The binder covers a patch of a SpoVT-AbrB domain-containing protein from Bacillota, where two helices and a short strand present aromatic side chains among many acidic ones. Every structure and outcome here comes from computation and may not reflect real binding.

Target sequence: MSAIKVKSVKPLKNQILEVEFVNKEVKLYDVKQLFEEFEDYKLLMNDDIFNLVHVDCGGSAIVFNEDLDITEHELYENGVSQTKIVNKTLYKNGQGRIGSKINIPLGWIQHLGVTEEDQEIQLTFLGDKIIIQK

Starting binder, the first running best: SKAKAEILTDENGKEYVEITVPIDEKDYEPHLEKVLPGNPEVIEELKEHIEKMKKQGIFGIFLRKNVKVKDKNGNEREERQRIRLDIIR

Predicted starting complex, target first:
Amino acid sequence: MSAIKVKSVKPLKNQILEVEFVNKEVKLYDVKQLFEEFEDYKLLMNDDIFNLVHVDCGGSAIVFNEDLDITEHELYENGVSQTKIVNKTLYKNGQGRIGSKINIPLGWIQHLGVTEEDQEIQLTFLGDKIIIQK
Amino acid sequence: SKAKAEILTDENGKEYVEITVPIDEKDYEPHLEKVLPGNPEVIEELKEHIEKMKKQGIFGIFLRKNVKVKDKNGNEREERQRIRLDIIR
Repeated sequence: MSAIKVKSVKPLKNQILEVEFVNKEVKLYDVKQLFEEFEDYKLLMNDDIFNLVHVDCGGSAIVFNEDLDITEHELYENGVSQTKIVNKTLYKNGQGRIGSKINIPLGWIQHLGVTEEDQEIQLTFLGDKIIIQK
Repeated sequence: SKAKAEILTDENGKEYVEITVPIDEKDYEPHLEKVLPGNPEVIEELKEHIEKMKKQGIFGIFLRKNVKVKDKNGNEREERQRIRLDIIR
């Protein structure tokens, strides 16, 4: 089957790629998942190489350099969708007060750099969105 | 067999090999021999990668292999060939 083409790619921290596809889907792809079988891809731990990434071949590949590229098919099939619907954000506690909470996927918050030793995060409310950042 | 292998040209005018194998297909070796004649060791390495990709759920990667090719005069040389391995459902 013809794979969905890549529209844009952005290198993020920890060797994660943000990949936008022509159908407007956005997925995160961790290049480290290739390392066990494909040793040459360990060169992507060097940020000088990792940050060279760009879309090539009409969206059928992303390219880091002459030796390292990844197909759109791999990115689409093994990328993780960024959007998650969460519910049950309002609750009543034992004293009858209304509170709110949002369950953030553990992997997302760990990727931001939250650890047991450093759990502080910033929330910025913009009226129609909340930005969460470390 | 619904596997295929082709020699294609990228947007920069460079040749590469594209190998596409259905995830349940086992009879793909003749396609590899067609695009990589005289390279039995490279073909065996590619088969190993293809079968591991199927097992690990990896669907598309590029490899570089030193491949024996013949020029217009029949002289053999090695080229570093870009090879796309693609697994399809």

Edited residues always belong to the binder, and the partners they touch belong to the target.

## Design 1: position 84

The binder's Arg84, on a strand, forms a salt bridge with Glu72, hydrogen-bonds to Ser60's backbone and rests on Thr71. Does leucine in place of Arg84 weaken the interaction?

Prediction: Yes, greatly, and no reliable pose emerges. Leucine offers neither charge nor side-chain hydrogen bonds, which this acidic spot probably needs.

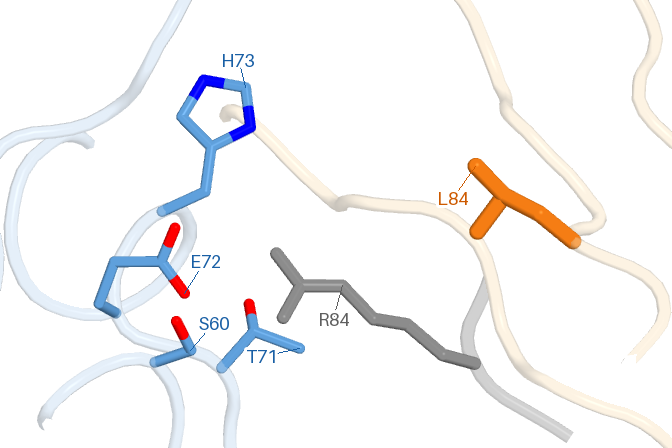
Leucine at 84, overlaid on the earlier pose near Ser60, Thr71 and Glu72, with the old side chain gray, the new orange and target residues blue. Here and below, any dashes link polar atoms that lie close in one sampled model; a bond that most other predictions lack is treated as absent in the text.

## Design 2: positions 58, 60 and 84

This design puts valine in place of Ile58, aspartate in place of Gly60 and tryptophan in place of Arg84. Ile58 touches Leu34 and Phe38, Gly60's backbone bonds to Thr71, and Arg84 pairs with Glu72. Would it bind better or worse than the running best?

Prediction: Far worse, with no dependable pose. Losing arginine while adding acid to an acidic interface may explain it.

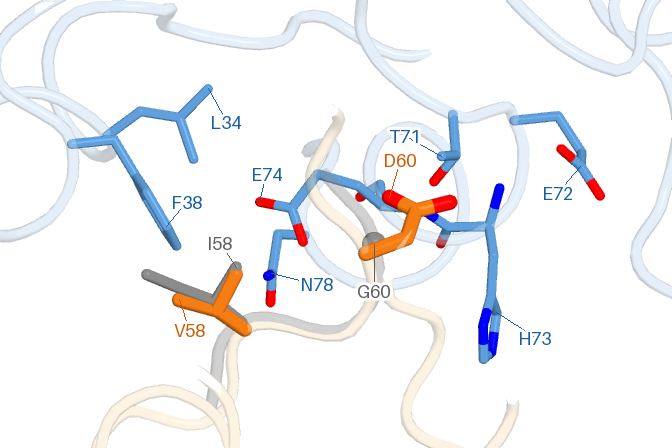
Valine at 58 and aspartate at 60, overlaid on the earlier pose near Leu34, Phe38 and Thr71.

## Design 3: positions 62 and 84

The binder's Phe62 lies against Ala61, Asp69 and Thr71, its backbone bonded to Tyr41. Do histidine in place of Phe62 and tyrosine in place of Arg84, Glu72's partner, leave binding unchanged?

Prediction: No, binding falls sharply and the pose is uncertain. Arginine's loss could suffice, so histidine's effect is unknown.

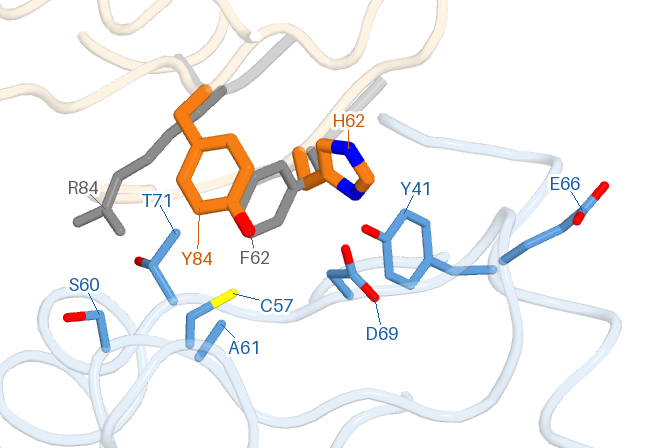
Histidine at 62 and tyrosine at 84, with Tyr41, Ser60, Asp69 and Thr71.

## Design 4: position 49

On a binder helix, His49 hydrogen-bonds to Glu37 and touches Phe38. Does valine in place of His49 weaken the interaction?

Prediction: No, it tightens, making this the running best. Valine keeps only the Phe38 contact, while the binder's Gly60 gains a backbone bond to Glu74. A small shift in fit may be responsible.

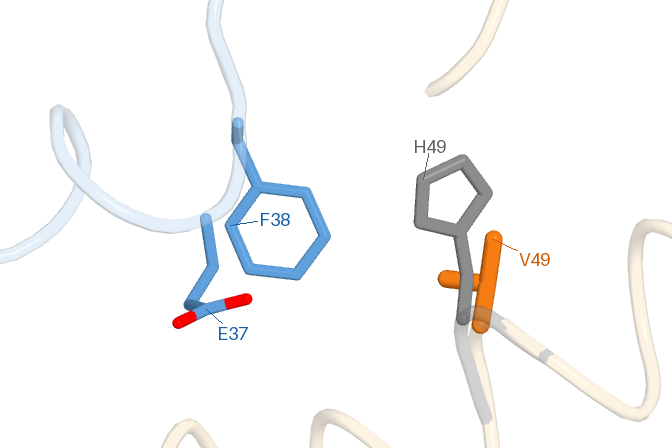
Valine at 49, with Glu37 and Phe38.

## Design 5: positions 52 and 62

The binder's helical Lys52 forms a salt bridge with Glu37 and bonds to its backbone, while Phe62 covers the target's strand. Would arginine in place of Lys52, with asparagine in place of Phe62, bind better or worse?

Prediction: Much worse. Arginine keeps the salt bridge but not the backbone bond. Asparagine hydrogen-bonds to Asp69 but covers less surface, and binder contacts with His73 disappear. Either edit could be responsible.

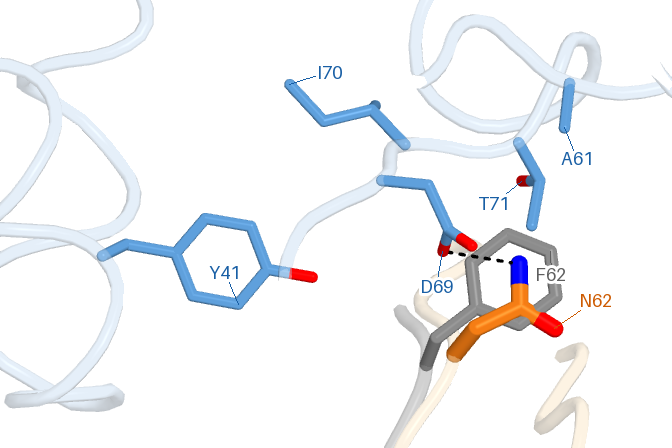
Asparagine at 62, with Tyr41, Asp69 and Thr71.

## Design 6: positions 49 and 87

The binder's Val49 touches Phe38, and Ile87's backbone bonds to His73. Do histidine in place of Val49 and leucine in place of Ile87 leave binding unchanged?

Prediction: No, binding goes down. Histidine regains Glu37 and leucine keeps the backbone bond, so the contacts don't explain the drop.

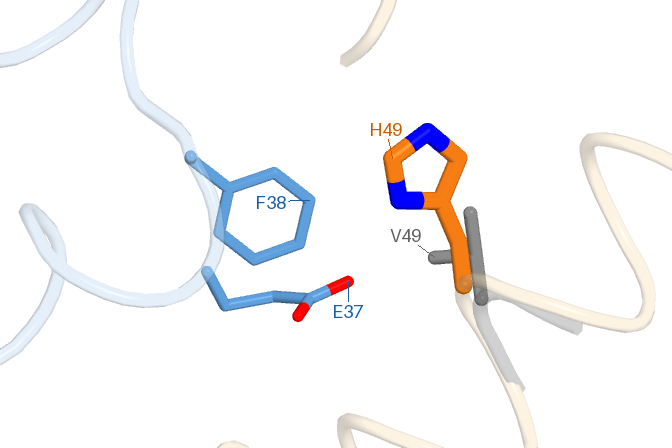
Histidine at 49, with Glu37 and Phe38.

## Design 7: positions 84 and 86

Along one binder strand, Arg84 pairs with Glu72 and Asp86 leans on His73. Do glutamine in place of Arg84 and glutamate in place of Asp86 weaken the interaction?

Prediction: Yes, severely. Glutamine touches only Thr71, and glutamate leaves His73 to bond with Thr71. The missing salt bridge is a likely contributor.

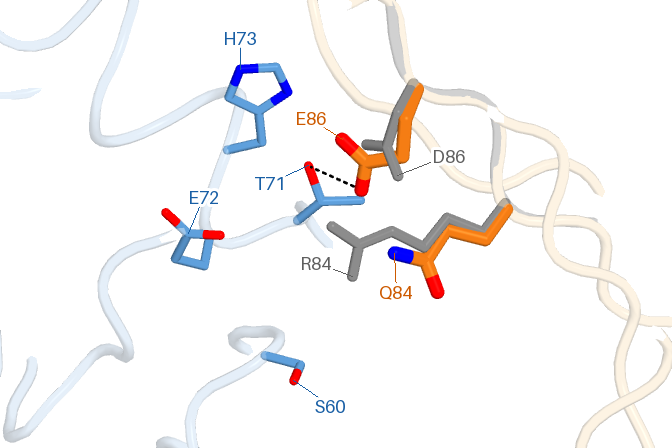
Glutamine at 84 and glutamate at 86, with Thr71, Glu72 and His73.

## Design 8: positions 62 and 86

With Phe62 against the target's strand and Asp86 against His73, would asparagine in place of Phe62 and threonine in place of Asp86 bind better or worse?

Prediction: Far worse. Asparagine touches Asp69 and keeps the Tyr41 backbone bond, and threonine still meets His73. But the binder's Arg84 loses Glu72 and Ser60, a possible indirect cause.

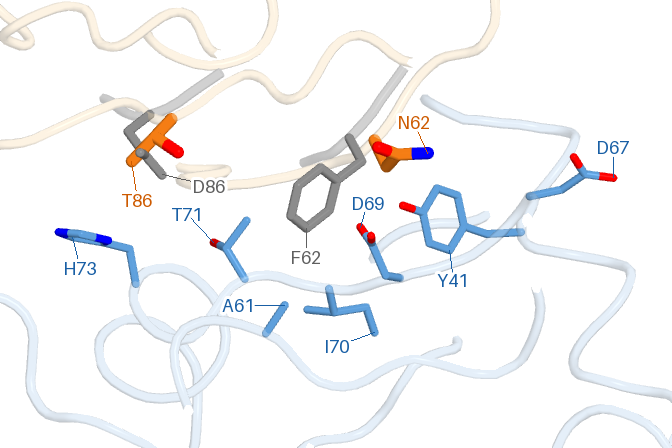
Asparagine at 62 and threonine at 86, with Tyr41, Asp69 and His73.

## Design 9: positions 59, 64 and 84

The binder's Phe59 touches Glu77 and bonds through its backbone to Glu74, while Arg64 and Arg84 pair with Asp69 and Glu72. Do tyrosine in place of both Phe59 and Arg64, and asparagine in place of Arg84, leave binding unchanged?

Prediction: No, it drops steeply, with no trustworthy pose. Removing positive charges probably spoils the match to this acidic surface.

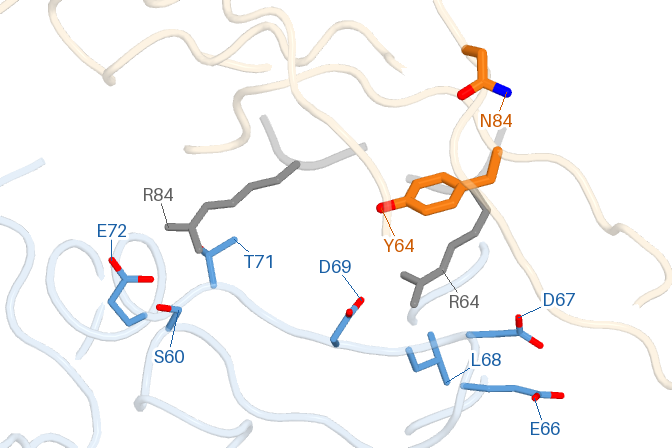
Tyrosine at 64 and asparagine at 84, overlaid on the earlier pose near Asp67, Asp69 and Glu72.

## Design 10: positions 52 and 62

The binder's Lys52 holds Glu37, and Phe62 lies over Asp69. Do arginine in place of Lys52 and glutamate in place of Phe62 weaken the interaction?

Prediction: Yes, greatly, leaving the pose unresolved. Glutamate may repel Asp69, though arginine could share the blame.

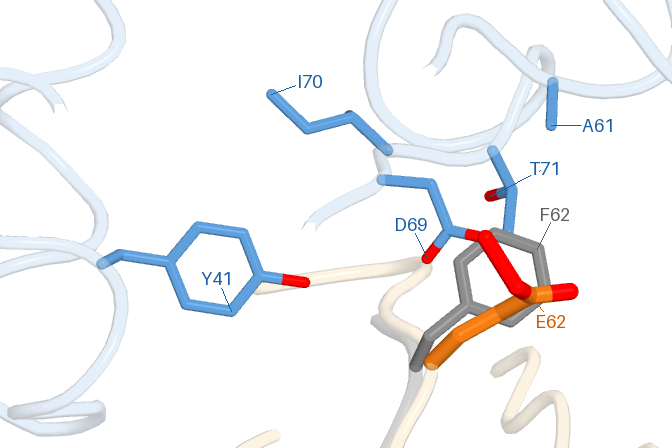
Glutamate at 62, with Tyr41, Asp69 and Thr71.

## Design 11: position 52

The binder's Lys52 engages both the side chain and backbone of Glu37. Would arginine in place of Lys52, alone, bind better or worse?

Prediction: Much worse. The salt bridge survives and the backbone bond goes, which hardly explains so large a fall. This edit alone could account for designs 5 and 10.

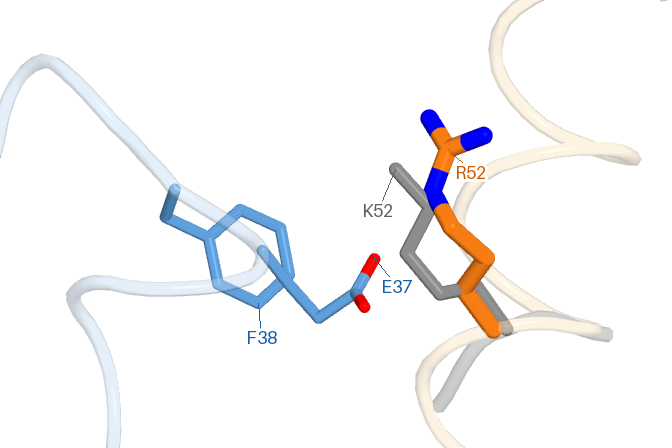
Arginine at 52, with Glu37 and Phe38.

## Design 12: positions 59 and 62

The binder's Phe59, in a loop, rests on Glu77, and Phe62 spans Ala61 and Asp69 through Thr71. Do methionine in place of Phe59 and asparagine in place of Phe62 leave binding unchanged?

Prediction: No, binding goes up, and both edits join the running best. Methionine preserves the Glu74 and Glu77 contacts, and asparagine hydrogen-bonds to Asp69. A neutral donor may suit that acid, but asparagine also appears in designs that fare badly, so neither edit earns sole credit.

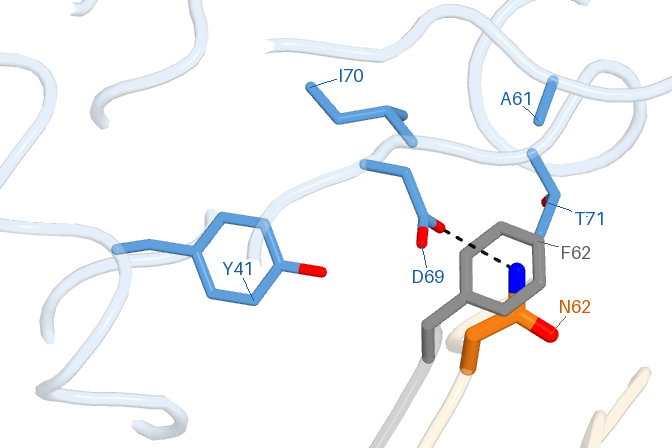
Asparagine at 62, with Tyr41, Asp69 and Thr71.

## Design 13: position 86

The binder's Asp86 sits against His73. Does serine in place of Asp86 weaken the interaction?

Prediction: Yes, substantially. Serine only grazes His73. Since glutamate and threonine also appear in weaker designs, aspartate's combination of length and charge may matter.

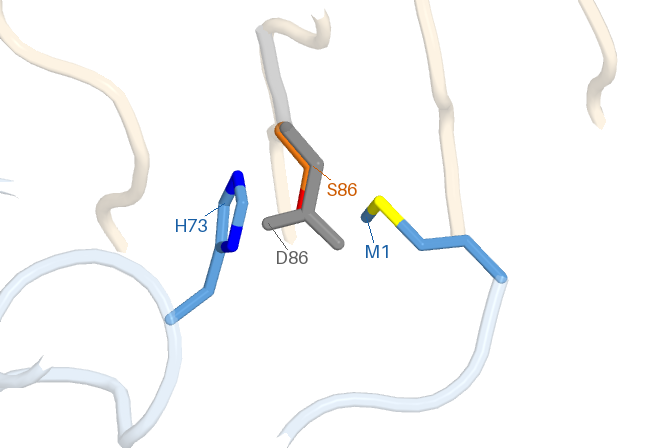
Serine at 86, with Met1 and His73.

## Design 14: positions 57, 64 and 84

The binder's Gly57 backbone bonds to Asn78, while Arg64 and Arg84 pair with Asp69 and Glu72. Would alanine in place of Gly57, methionine in place of Arg64 and glutamate in place of Arg84 bind better or worse?

Prediction: Far worse, with no credible pose. Lost salt bridges and repulsion from Glu72 are plausible causes.

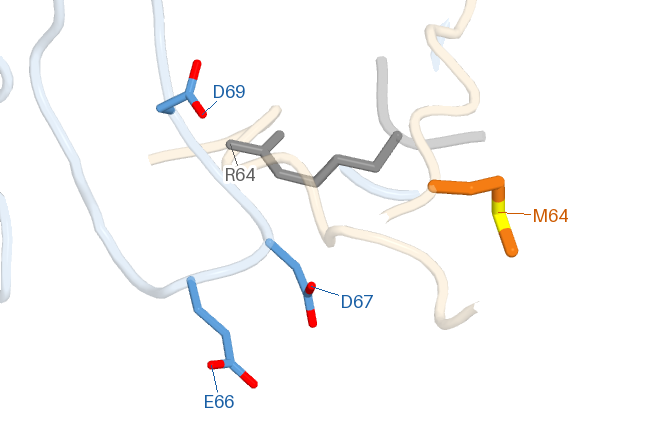
Methionine at 64, overlaid on the earlier pose near Glu66, Asp67 and Asp69.

## Design 15: positions 18 and 62

The binder's Glu18 has no lasting target contact, and Asn62 bonds to Asp69. Do arginine in place of Glu18 and serine in place of Asn62 leave binding unchanged?

Prediction: No, it falls sharply. Arginine finds no steady partner and serine still bonds to Asp69, so the contacts offer little explanation.

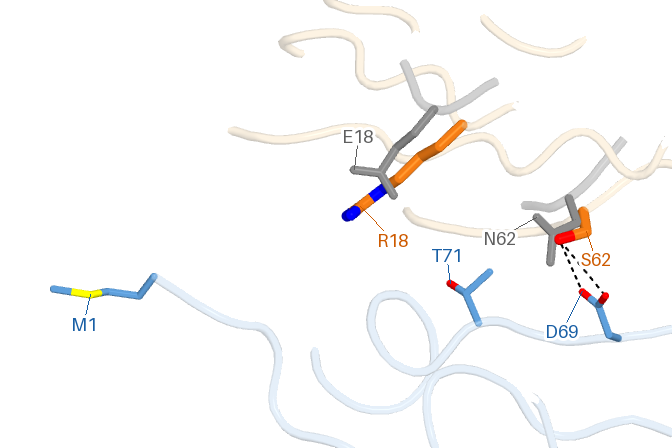
Serine at 62 and arginine at 18, with Met1, Asp69 and Thr71.

## Design 16: positions 49 and 87

The binder's Val49 still touches Phe38, and Ile87's backbone holds His73. Do histidine in place of Val49 and leucine in place of Ile87 weaken the current running best?

Prediction: No, the interaction is essentially unaffected, and the running best stays. Histidine adds its Glu37 bond and leucine retains His73. The contrast with design 6 suggests that surrounding residues matter.

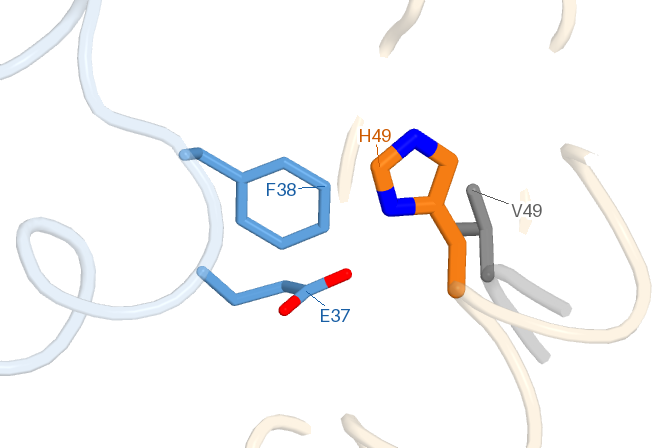
Histidine at 49, with Glu37 and Phe38.

## Design 17: positions 58 and 87

The binder's Ile58 nestles against Leu34, Glu37 and Phe38, and Ile87's backbone bonds to His73. Would phenylalanine in place of Ile58 and proline in place of Ile87 bind better or worse?

Prediction: Much worse, with no reliable pose. Phenylalanine may crowd the site, and proline, lacking a backbone NH, may disrupt the strand.

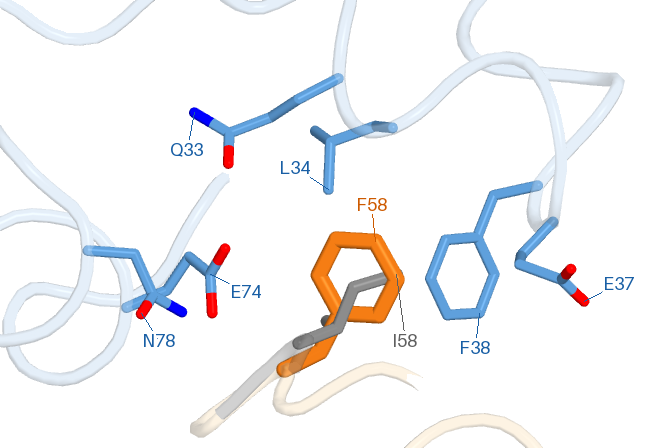
Phenylalanine at 58, with Leu34, Glu37 and Phe38.

## Design 18: positions 11, 49 and 52

The binder's Glu11 touches Cys57 near the like-charged Asp56, Val49 meets Phe38, and Lys52 rests on Glu37. Do proline in place of Glu11, histidine in place of Val49 and arginine in place of Lys52 leave binding unchanged?

Prediction: No, binding goes up, and all three are kept. Proline makes no steady contact, histidine hydrogen-bonds to Glu37, and arginine forms a salt bridge with it. Relieving repulsion may help, as may restoring a bridge that lysine lost in design 12, but no edit is isolated.

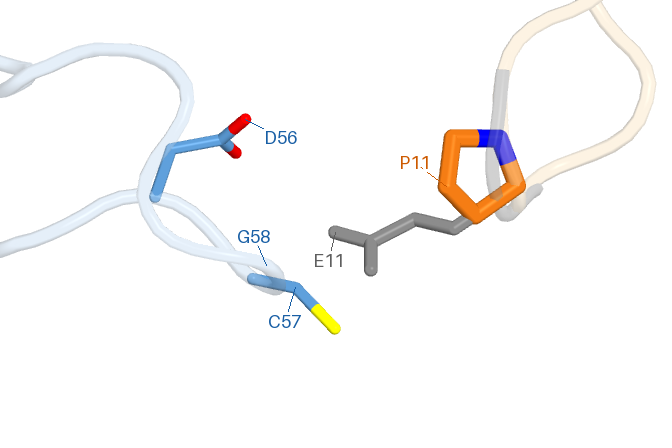
Proline at 11, with Asp56, Cys57 and Gly58.

## What this target wants

Design 18 is the overall best, predicted to bind far better than the start. It carries Pro11, Arg52, Met59 and Asn62, with His49 restored.

Final sequence: SKAKAEILTDPNGKEYVEITVPIDEKDYEPHLEKVLPGNPEVIEELKEHIERMKKQGIMGINLRKNVKVKDKNGNEREERQRIRLDIIR

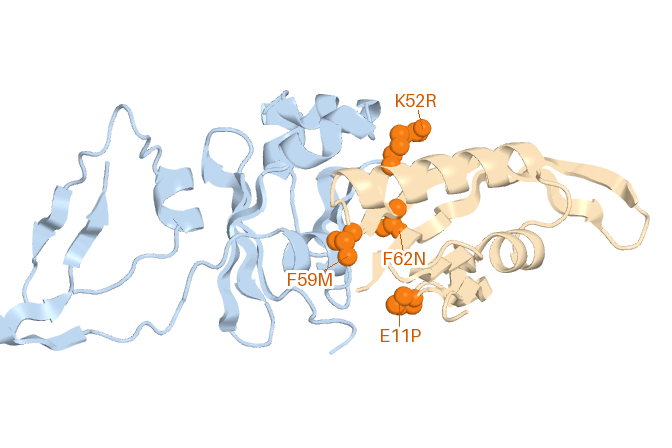
The final complex, with the target pale blue, the binder pale orange and side chains that differ from the start as orange spheres.

The predictions favor positive charge facing the target's acids. The clearest case is binder Arg84 against Glu72, as every design replacing it fares far worse. Binder Arg64, Arg80 and Arg89 likewise meet Asp69, Asp67 and Glu77, though none is tested alone.

The modelled hydrophobic core sets binder Met53, Ile58, Ile61 and Leu63 around target Phe38, with the isoleucines also reaching Leu34. Backbone bonds from binder positions 57, 59, 60 and 87 hold the helix bearing His73, and binder Asp86 is favored beside that histidine.

Binder Asn62, bonding to Asp69, is favored alongside Met59, while the best choices at 49 and 52, facing Glu37, depend on context. The predictions discourage removing Arg84, shortening Asp86 and, more tentatively, placing acids near target acids, extra bulk at 58 or proline at 87.